# Exploring an antibody interface with a Roadblock/LAMTOR2 protein

The target is a Roadblock/LAMTOR2 domain-containing protein from *Vitrella brassicaformis*.

Target sequence, possibly a single domain: MASSRASQPAMVIDTTSGKILRRDGKFDGDAEAVAAAVGKVVRNTGRMINKAEALHRVTVTFENAEYVILPISKDETRVFKKA

Starting antibody Fv, with heavy (HC) and light (LC) chains each numbered sequentially: VH: EVQLVESGGGLIQPGGSLRLSCAASGLTISAYLMSWVRQAPGKGLEWVSVIYWNGATNYADSVKGRFTISRDNSKNTLYLQMNSLRAEDTAVYYCARGGHYFDSWGQGTLVTVSS VL: DIQMTQSPSSLSASVGDRVTITCQASQDIDFLLNWYQQKPGKAPKLLIYDAYFLHTGVPSRFSGSGSGTDFTFTISSLQPEDIATYYCQQSDSLTPTFGQGTRLEIK

The two are predicted to dock like this:
Amino acid sequence: MASSRASQPAMVIDTTSGKILRRDGKFDGDAEAVAAAVGKVVRNTGRMINKAEALHRVTVTFENAEYVILPISKDETRVFKKA
Amino acid sequence: EVQLVESGGGLIQPGGSLRLSCAASGLTISAYLMSWVRQAPGKGLEWVSVIYWNGATNYADSVKGRFTISRDNSKNTLYLQMNSLRAEDTAVYYCARGGHYFDSWGQGTLVTVSS
Amino acid sequence: DIQMTQSPSSLSASVGDRVTITCQASQDIDFLLNWYQQKPGKAPKLLIYDAYFLHTGVPSRFSGSGSGTDFTFTISSLQPEDIATYYCQQSDSLTPTFGQGTRLEIK
Repeated sequence: MASSRASQPAMVIDTTSGKILRRDGKFDGDAEAVAAAVGKVVRNTGRMINKAEALHRVTVTFENAEYVILPISKDETRVFKKA
Repeated sequence: EVQLVESGGGLIQPGGSLRLSCAASGLTISAYLMSWVRQAPGKGLEWVSVIYWNGATNYADSVKGRFTISRDNSKNTLYLQMNSLRAEDTAVYYCARGGHYFDSWGQGTLVTVSS
Repeated sequence: DIQMTQSPSSLSASVGDRVTITCQASQDIDFLLNWYQQKPGKAPKLLIYDAYFLHTGVPSRFSGSGSGTDFTFTISSLQPEDIATYYCQQSDSLTPTFGQGTRLEIK
């Protein structure tokens, strides 16, 4: 049982390459695979929005996990996992 | 080192217009979300507006229709055009990098709207 | 808009004390809550983002916790240079909002 909930697993990725630039905490499974998938999710939203719109946040919900994805610059995206 | 330097504040009458500038160095503003955040004298902080790297914008309801955020990428400068100014717009205006959290701030420029 | 309410509005503490400031959101904001320090006459400075993560260069005596609507900011051992006003700010909605601030003084 976790005795502390002081932080959630998090990382900052290069949006284009999907490479991890910084991370804090441990992602279950392969953090590099998660980062690559997040990069694809962010890049693929470009066809959904018009020029008056911008991607602010993506939430991806799985049966037993949720990811919050925040584009913070043209090239960097912050990702964290909710327990 | 990221530096943001605001200018263009001053004393203006209600109904007047003023344009603030924020000269940036150590970052390319067109690659980031960039915001204006203001603070009335003796009061807390209030987000005003953001511009995204793709040029999309958003505004606080209190300024929507009166204020316009823009930028000149060749000068690496962010702008806030403020029209139809009211006494309630009196504040120090900060330029900040970000739109979620604000991780770099300028020194601020004071706008006073008074008869 | 999401309203952010800080407690207390002001406090005094001695060097070496543990200081705790709370922030309540008017609705569930997950952990999208940030903390800033502002010294008199200066711009705010980001200390903690997304409830838990220290911004680069921030001393480890600062920490944050919480999720949902209730958040806590802690200084584990107060130092003289920590005299400031502290603000929380939510980043859950498209319109970021700040708490009213907590003024911290040294006894």

All structures and binding effects here come from a prediction model, so they are plausible estimates and not measurements.

## Step 1: HC W53->Q

With HC W53->Q, the modelled interaction gets much weaker. The CDR-H2 tryptophan lies against target residues P71, I72, S73 and K74, where a strand runs into a loop. With glutamine, the model cannot place the antibody reliably, which suggests this stretch needs a broad, largely nonpolar partner. W53 stays.

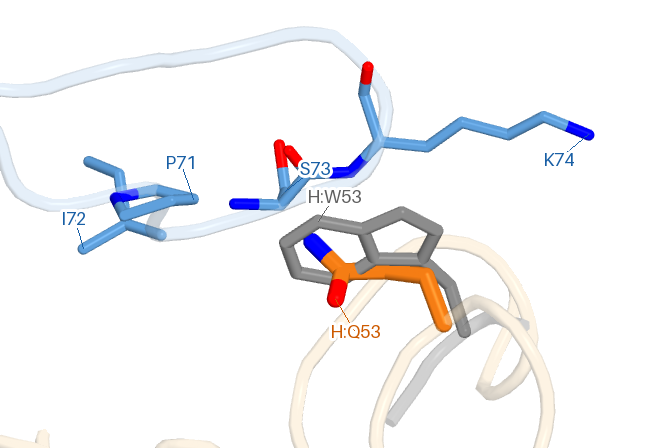
HC W53->Q beside target P71, I72, S73 and K74, with the old side chain gray, the new one orange and target residues blue. Here and below, any dashes link polar atoms that lie close in one sampled model; some don't hold up in repeat predictions, and the text doesn't count them.

## Step 2: LC F31->Y

LC F31->Y leaves the modelled interface about as it was. Either ring at this CDR-L1 position rests against target Q8, F80 and K82. The added hydroxyl finds no evident partner, and phenylalanine remains.

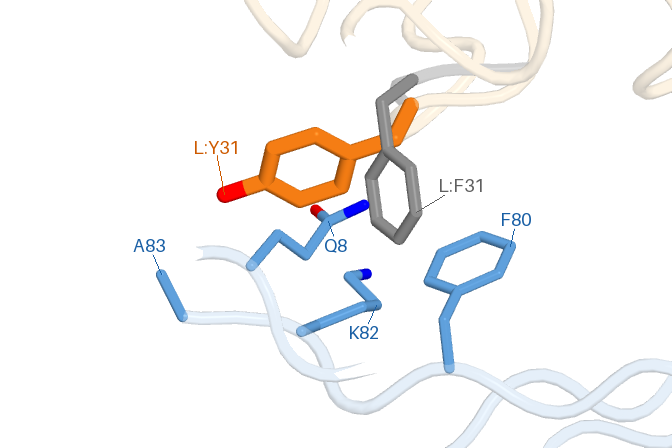
LC F31->Y with target Q8, F80, K82 and A83.

## Step 3: HC Y52->F

The modelled interface deteriorates with HC Y52->F. In CDR-H2, tyrosine touches target A54 and hydrogen-bonds to target H56. Phenylalanine preserves the A54 contact but lacks the hydroxyl, so the missing bond is a plausible cause in this design. Tyrosine is kept.

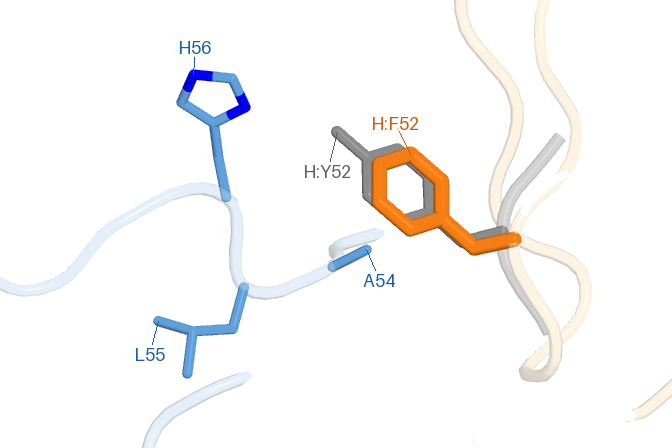
HC Y52->F near target A54, L55 and H56.

## Step 4: LC Y52->W

LC Y52->W makes little difference to the modelled interaction. This CDR-L2 tyrosine meets A6, S7 and Q8 in the target's N-terminal loop. Tryptophan touches A6 and Q8 but not S7, and neighbouring LC F53 loses Q8. The larger ring is not adopted.

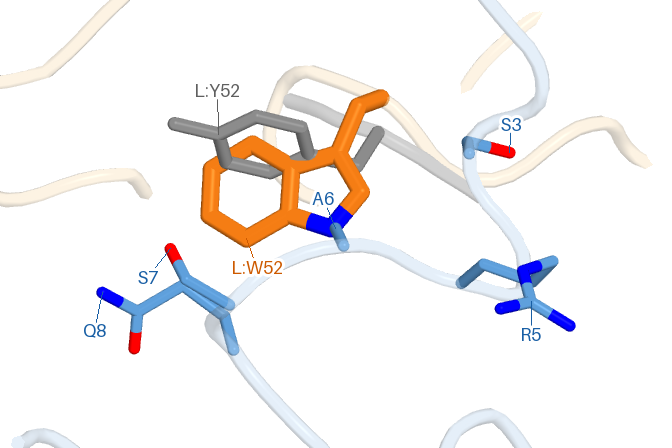
LC Y52->W alongside target S3, R5, A6, S7 and Q8.

## Step 5: HC Y32->H

After HC Y32->H, the modelled interface holds steady. Histidine sits against target S73 just as the CDR-H1 tyrosine does, so a smaller, more polar ring seems adequate here. The design retains tyrosine.

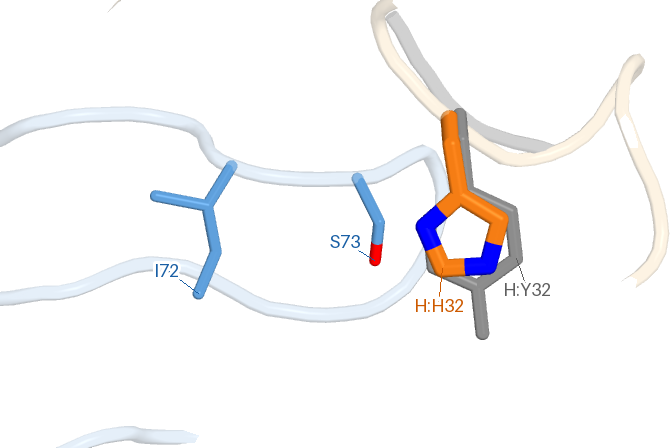
HC Y32->H next to target I72 and S73.

## Step 6: HC L33->P

HC L33->P makes the modelled interaction stronger. Leucine in CDR-H1 presses against target I72, whereas proline only grazes I72 and S73. Elsewhere, HC A56 reaches target A52 and LC D92 gains a backbone hydrogen bond to target H56, while HC Y52 loses its bond to H56, which is evidently dispensable in this setting.

The direct contacts do not explain the gain. Proline restricts the backbone and may help the loops settle differently. This becomes the best design so far.

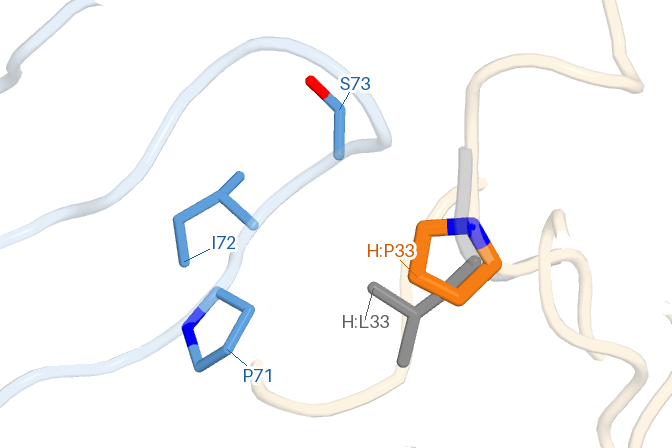
HC L33->P facing target P71, I72 and S73.

## Step 7: HC A56->M

The modelled interaction gets weaker with HC A56->M. Alanine in CDR-H2 lies against target loop residues A52 and E53, and methionine extends that contact to A54. Contacts alone cannot account for the decline, though a long, flexible side chain may fit awkwardly so close to the loop. Alanine stays.

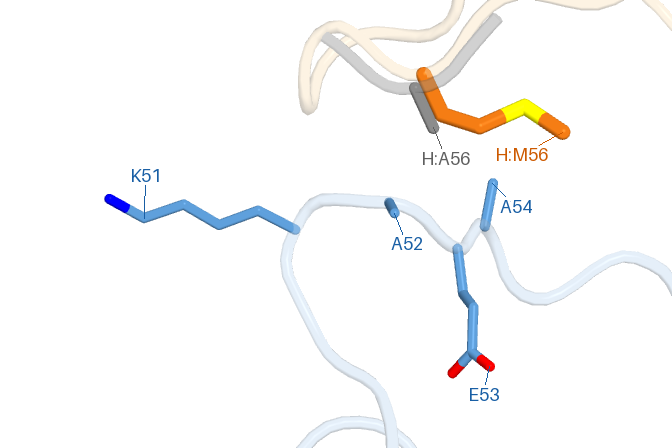
HC A56->M by target K51, A52, E53 and A54.

## Step 8: LC Y52->L

LC Y52->L has no clear effect on the modelled interface. In the best design so far, this tyrosine leans on target Q8, and leucine does likewise. An aromatic ring appears optional, but tyrosine is retained.

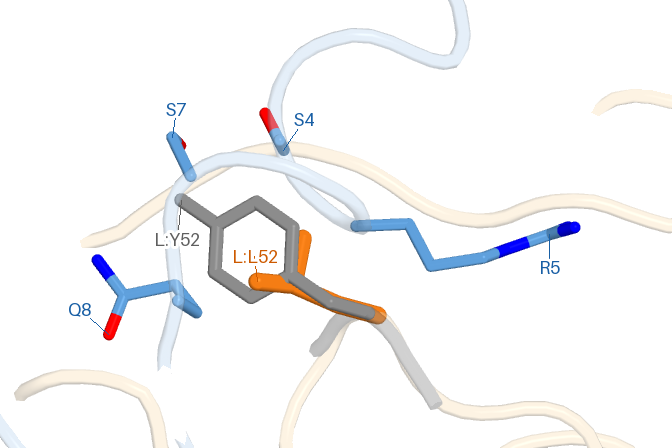
LC Y52->L with target S4, R5, S7 and Q8.

## Step 9: HC P33->L + LC Y49->T

Together, HC P33->L + LC Y49->T leave the modelled interaction roughly unchanged. Leucine restores closer contact with target I72. At LC framework position 49, threonine hydrogen-bonds to target R78, where tyrosine simply lay against it.

The surrounding changes from step 6 reverse, and HC H100 bonds to the backbone of target P71. Threonine may be offsetting the loss of proline, but it is not tested alone. The pair is set aside.

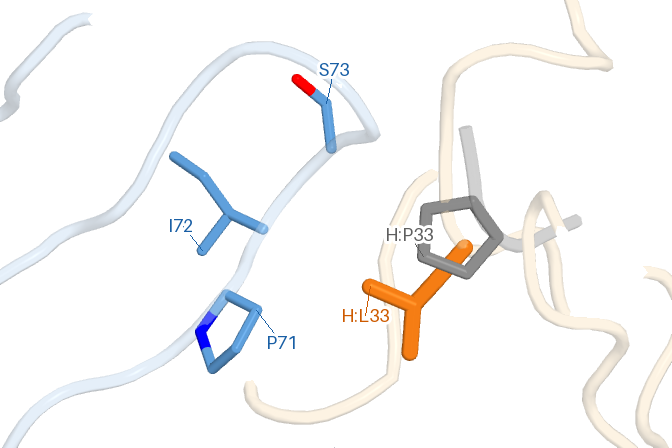
HC P33->L near target P71, I72 and S73.

## Step 10: HC W53->E

The modelled interface deteriorates sharply with HC W53->E. Tryptophan's contact with target P71 through K74 gives way to a complex the model cannot settle on, even though glutamate could in principle pair with K74. As with glutamine, losing the wide ring is the likely problem. W53 remains.

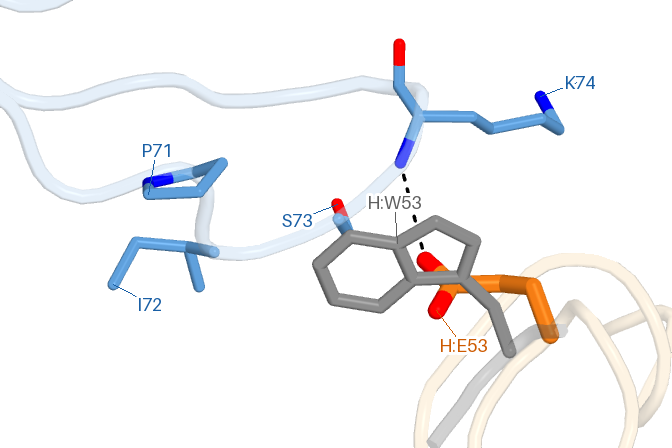
HC W53->E beside target P71, I72, S73 and K74.

## Step 11: LC S93->T

With LC S93->T, the modelled interaction is much the same. The CDR-L3 serine makes a backbone hydrogen bond to target H56, which threonine only brushes. Meanwhile, HC A56 reaches target A54 and HC H100 bonds to the backbone of target P71. These shifts bring no net benefit, so serine stays.

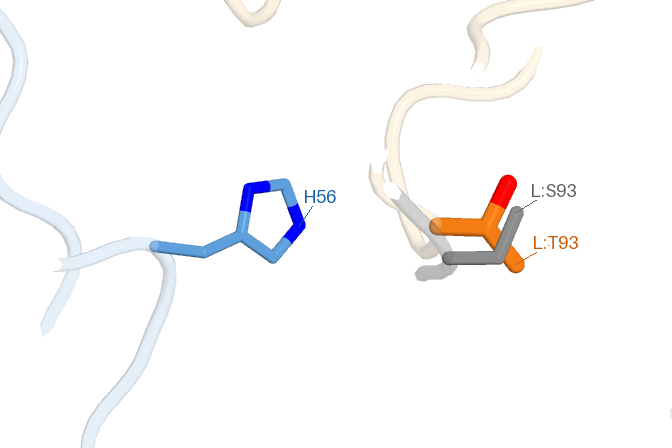
LC S93->T next to target H56.

## Step 12: HC Y101->F + LC Y49->T

The modelled interface improves with HC Y101->F + LC Y49->T. In CDR-H3, tyrosine touches target I72, while phenylalanine contacts both I72 and R78. LC T49 again trades a ring contact for a hydrogen bond to R78. HC H100 also gains contact with target I72, and HC A56 with target A54.

A nonpolar ring along the arginine's stem and a hydroxyl for its polar end could be complementary, but neither replacement can be credited separately. Both join the best design so far.

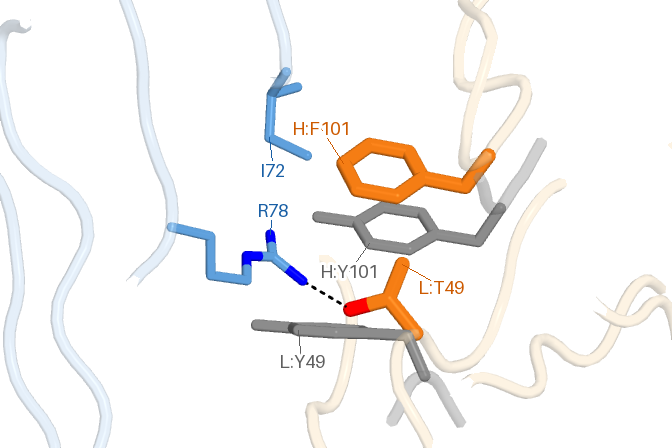
HC Y101->F + LC Y49->T around target I72 and R78.

## Step 13: LC S93->R

LC S93->R neither strengthens nor weakens the modelled interaction appreciably. Serine now only skims target H56, as does arginine, while LC Y52 picks up target A6. The positive charge finds no apparent partner, and serine is kept.

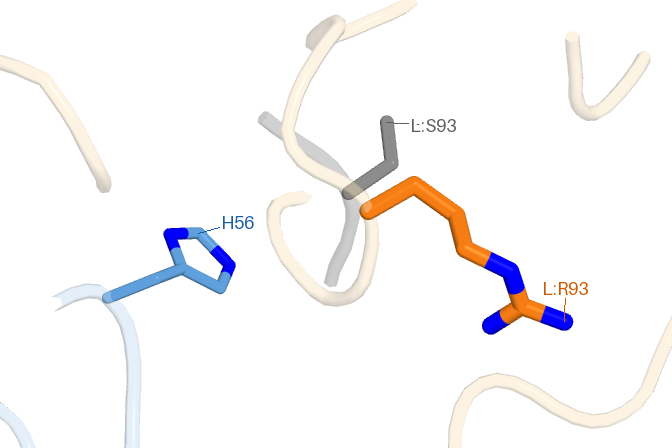
LC S93->R near target H56.

## Step 14: HC Y32->E

The modelled interface stays level after HC Y32->E. Glutamate makes only glancing contact with target S73, where tyrosine rests more fully. HC A31 gains side contact with target K74, and LC Y52 loses target R5. Position 32 looks tolerant, and tyrosine remains.

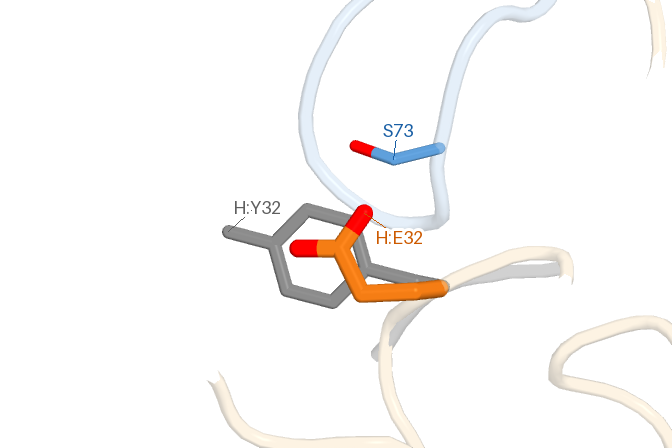
HC Y32->E beside target S73.

## Step 15: HC T57->I

HC T57->I leaves the modelled interaction essentially unchanged. Neither side chain at this CDR-H2 position keeps in touch with the target, which probably explains the indifference. HC A56 loses target A52 and LC Y52 loses target R5, at no evident cost. Threonine stays.

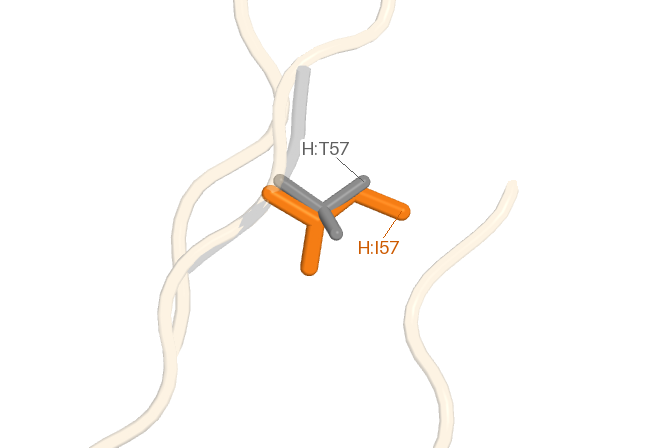
HC T57->I, with no target residue close enough to draw.

## Step 16: LC D92->W

With LC D92->W, the modelled interaction gets stronger. The CDR-L3 aspartate forms a salt bridge with target R57 and a backbone hydrogen bond to target H56. Tryptophan gives up the salt bridge, lies against R57 and makes backbone hydrogen bonds to both residues. LC S93 regains its backbone bond to H56, while LC L32 loses R57 and HC A56 loses target A54.

Arginine's flat, charged end often pairs well with aromatic rings. That contact and the added backbone bonding may outweigh the salt bridge. W92 enters the best design so far.

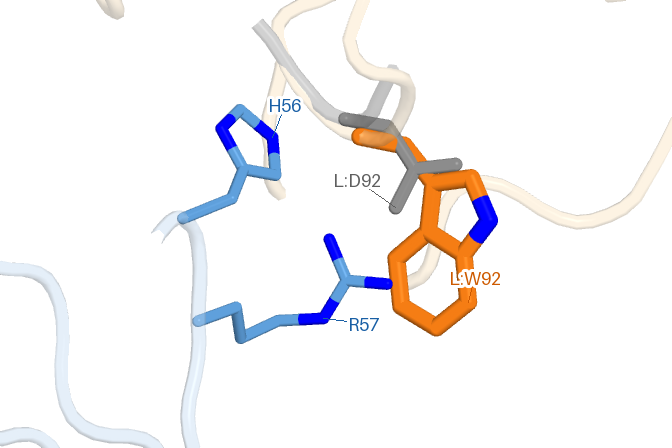
LC D92->W with target H56 and R57.

## Step 17: HC F101->Q + LC S91->T

HC F101->Q + LC S91->T makes the modelled interface deteriorate. Glutamine scarcely reaches target I72 and R78, both of which phenylalanine covers. In CDR-L3, threonine preserves serine's backbone hydrogen bond to target H56. Losing the ring is the more visible change, though a cost from threonine cannot be excluded. Neither is kept.

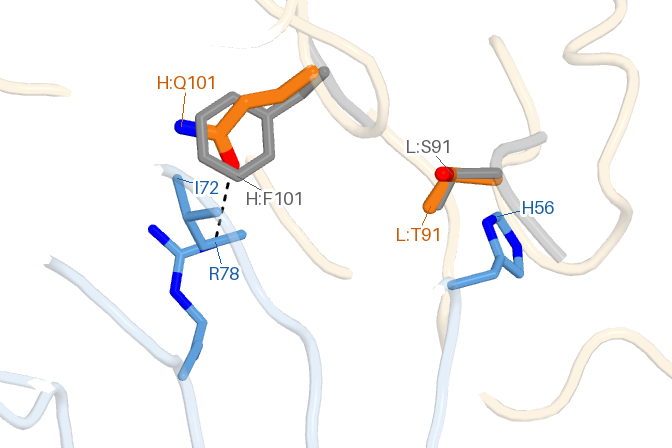
HC F101->Q + LC S91->T among target H56, I72 and R78.

## The resulting design

The best design overall comes from step 16 and carries HC L33->P + HC Y101->F + LC Y49->T + LC D92->W. Its modelled interaction is much stronger than the starting one, and the interface is predicted with confidence.

Final sequence: VH: EVQLVESGGGLIQPGGSLRLSCAASGLTISAYPMSWVRQAPGKGLEWVSVIYWNGATNYADSVKGRFTISRDNSKNTLYLQMNSLRAEDTAVYYCARGGHFFDSWGQGTLVTVSS VL: DIQMTQSPSSLSASVGDRVTITCQASQDIDFLLNWYQQKPGKAPKLLITDAYFLHTGVPSRFSGSGSGTDFTFTISSLQPEDIATYYCQQSWSLTPTFGQGTRLEIK

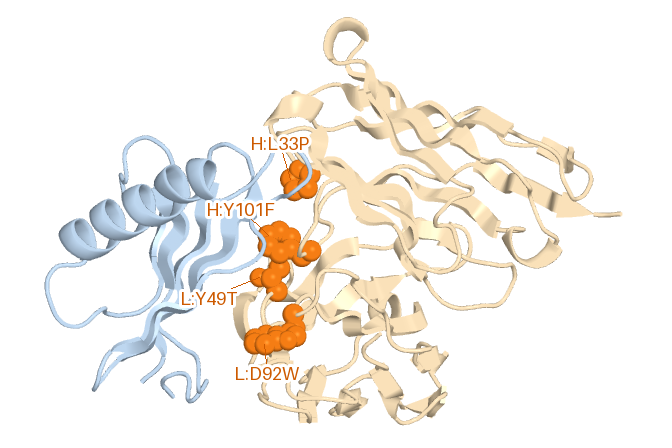
The final complex, with the target pale blue, the antibody pale orange and side chains that differ from the start as orange spheres.

## What this target wants from a binder

The predictions favor broad, nonpolar cover over target P71 to K74. HC W53 is the clearest requirement, with HC P33 and F101 beside target I72 and HC H100 against target H56, L70 and I72.

At target R57, they favor an aromatic partner, LC W92, over aspartate, along with backbone hydrogen bonds from LC 91 to 93 to target H56. Target R78 is met by the HC F101 ring and LC T49 hydroxyl, introduced together, and by a salt bridge from LC D50. LC F31 and F53 flank target F80, and LC D30 pairs with target K82, although the need for those two acids and F53 is untested.

Near target A52 to A54, the predictions favor a small residue at HC 56 and tyrosine at HC 52. HC 32 and 57 and LC 52 and 93 tolerate the alternatives tried, and LC 31 accepts either phenylalanine or tyrosine. The replacements to avoid are glutamine or glutamate at HC 53, methionine at HC 56, phenylalanine at HC 52 (tested only in the starting design), and the combination of HC Q101 with LC T91.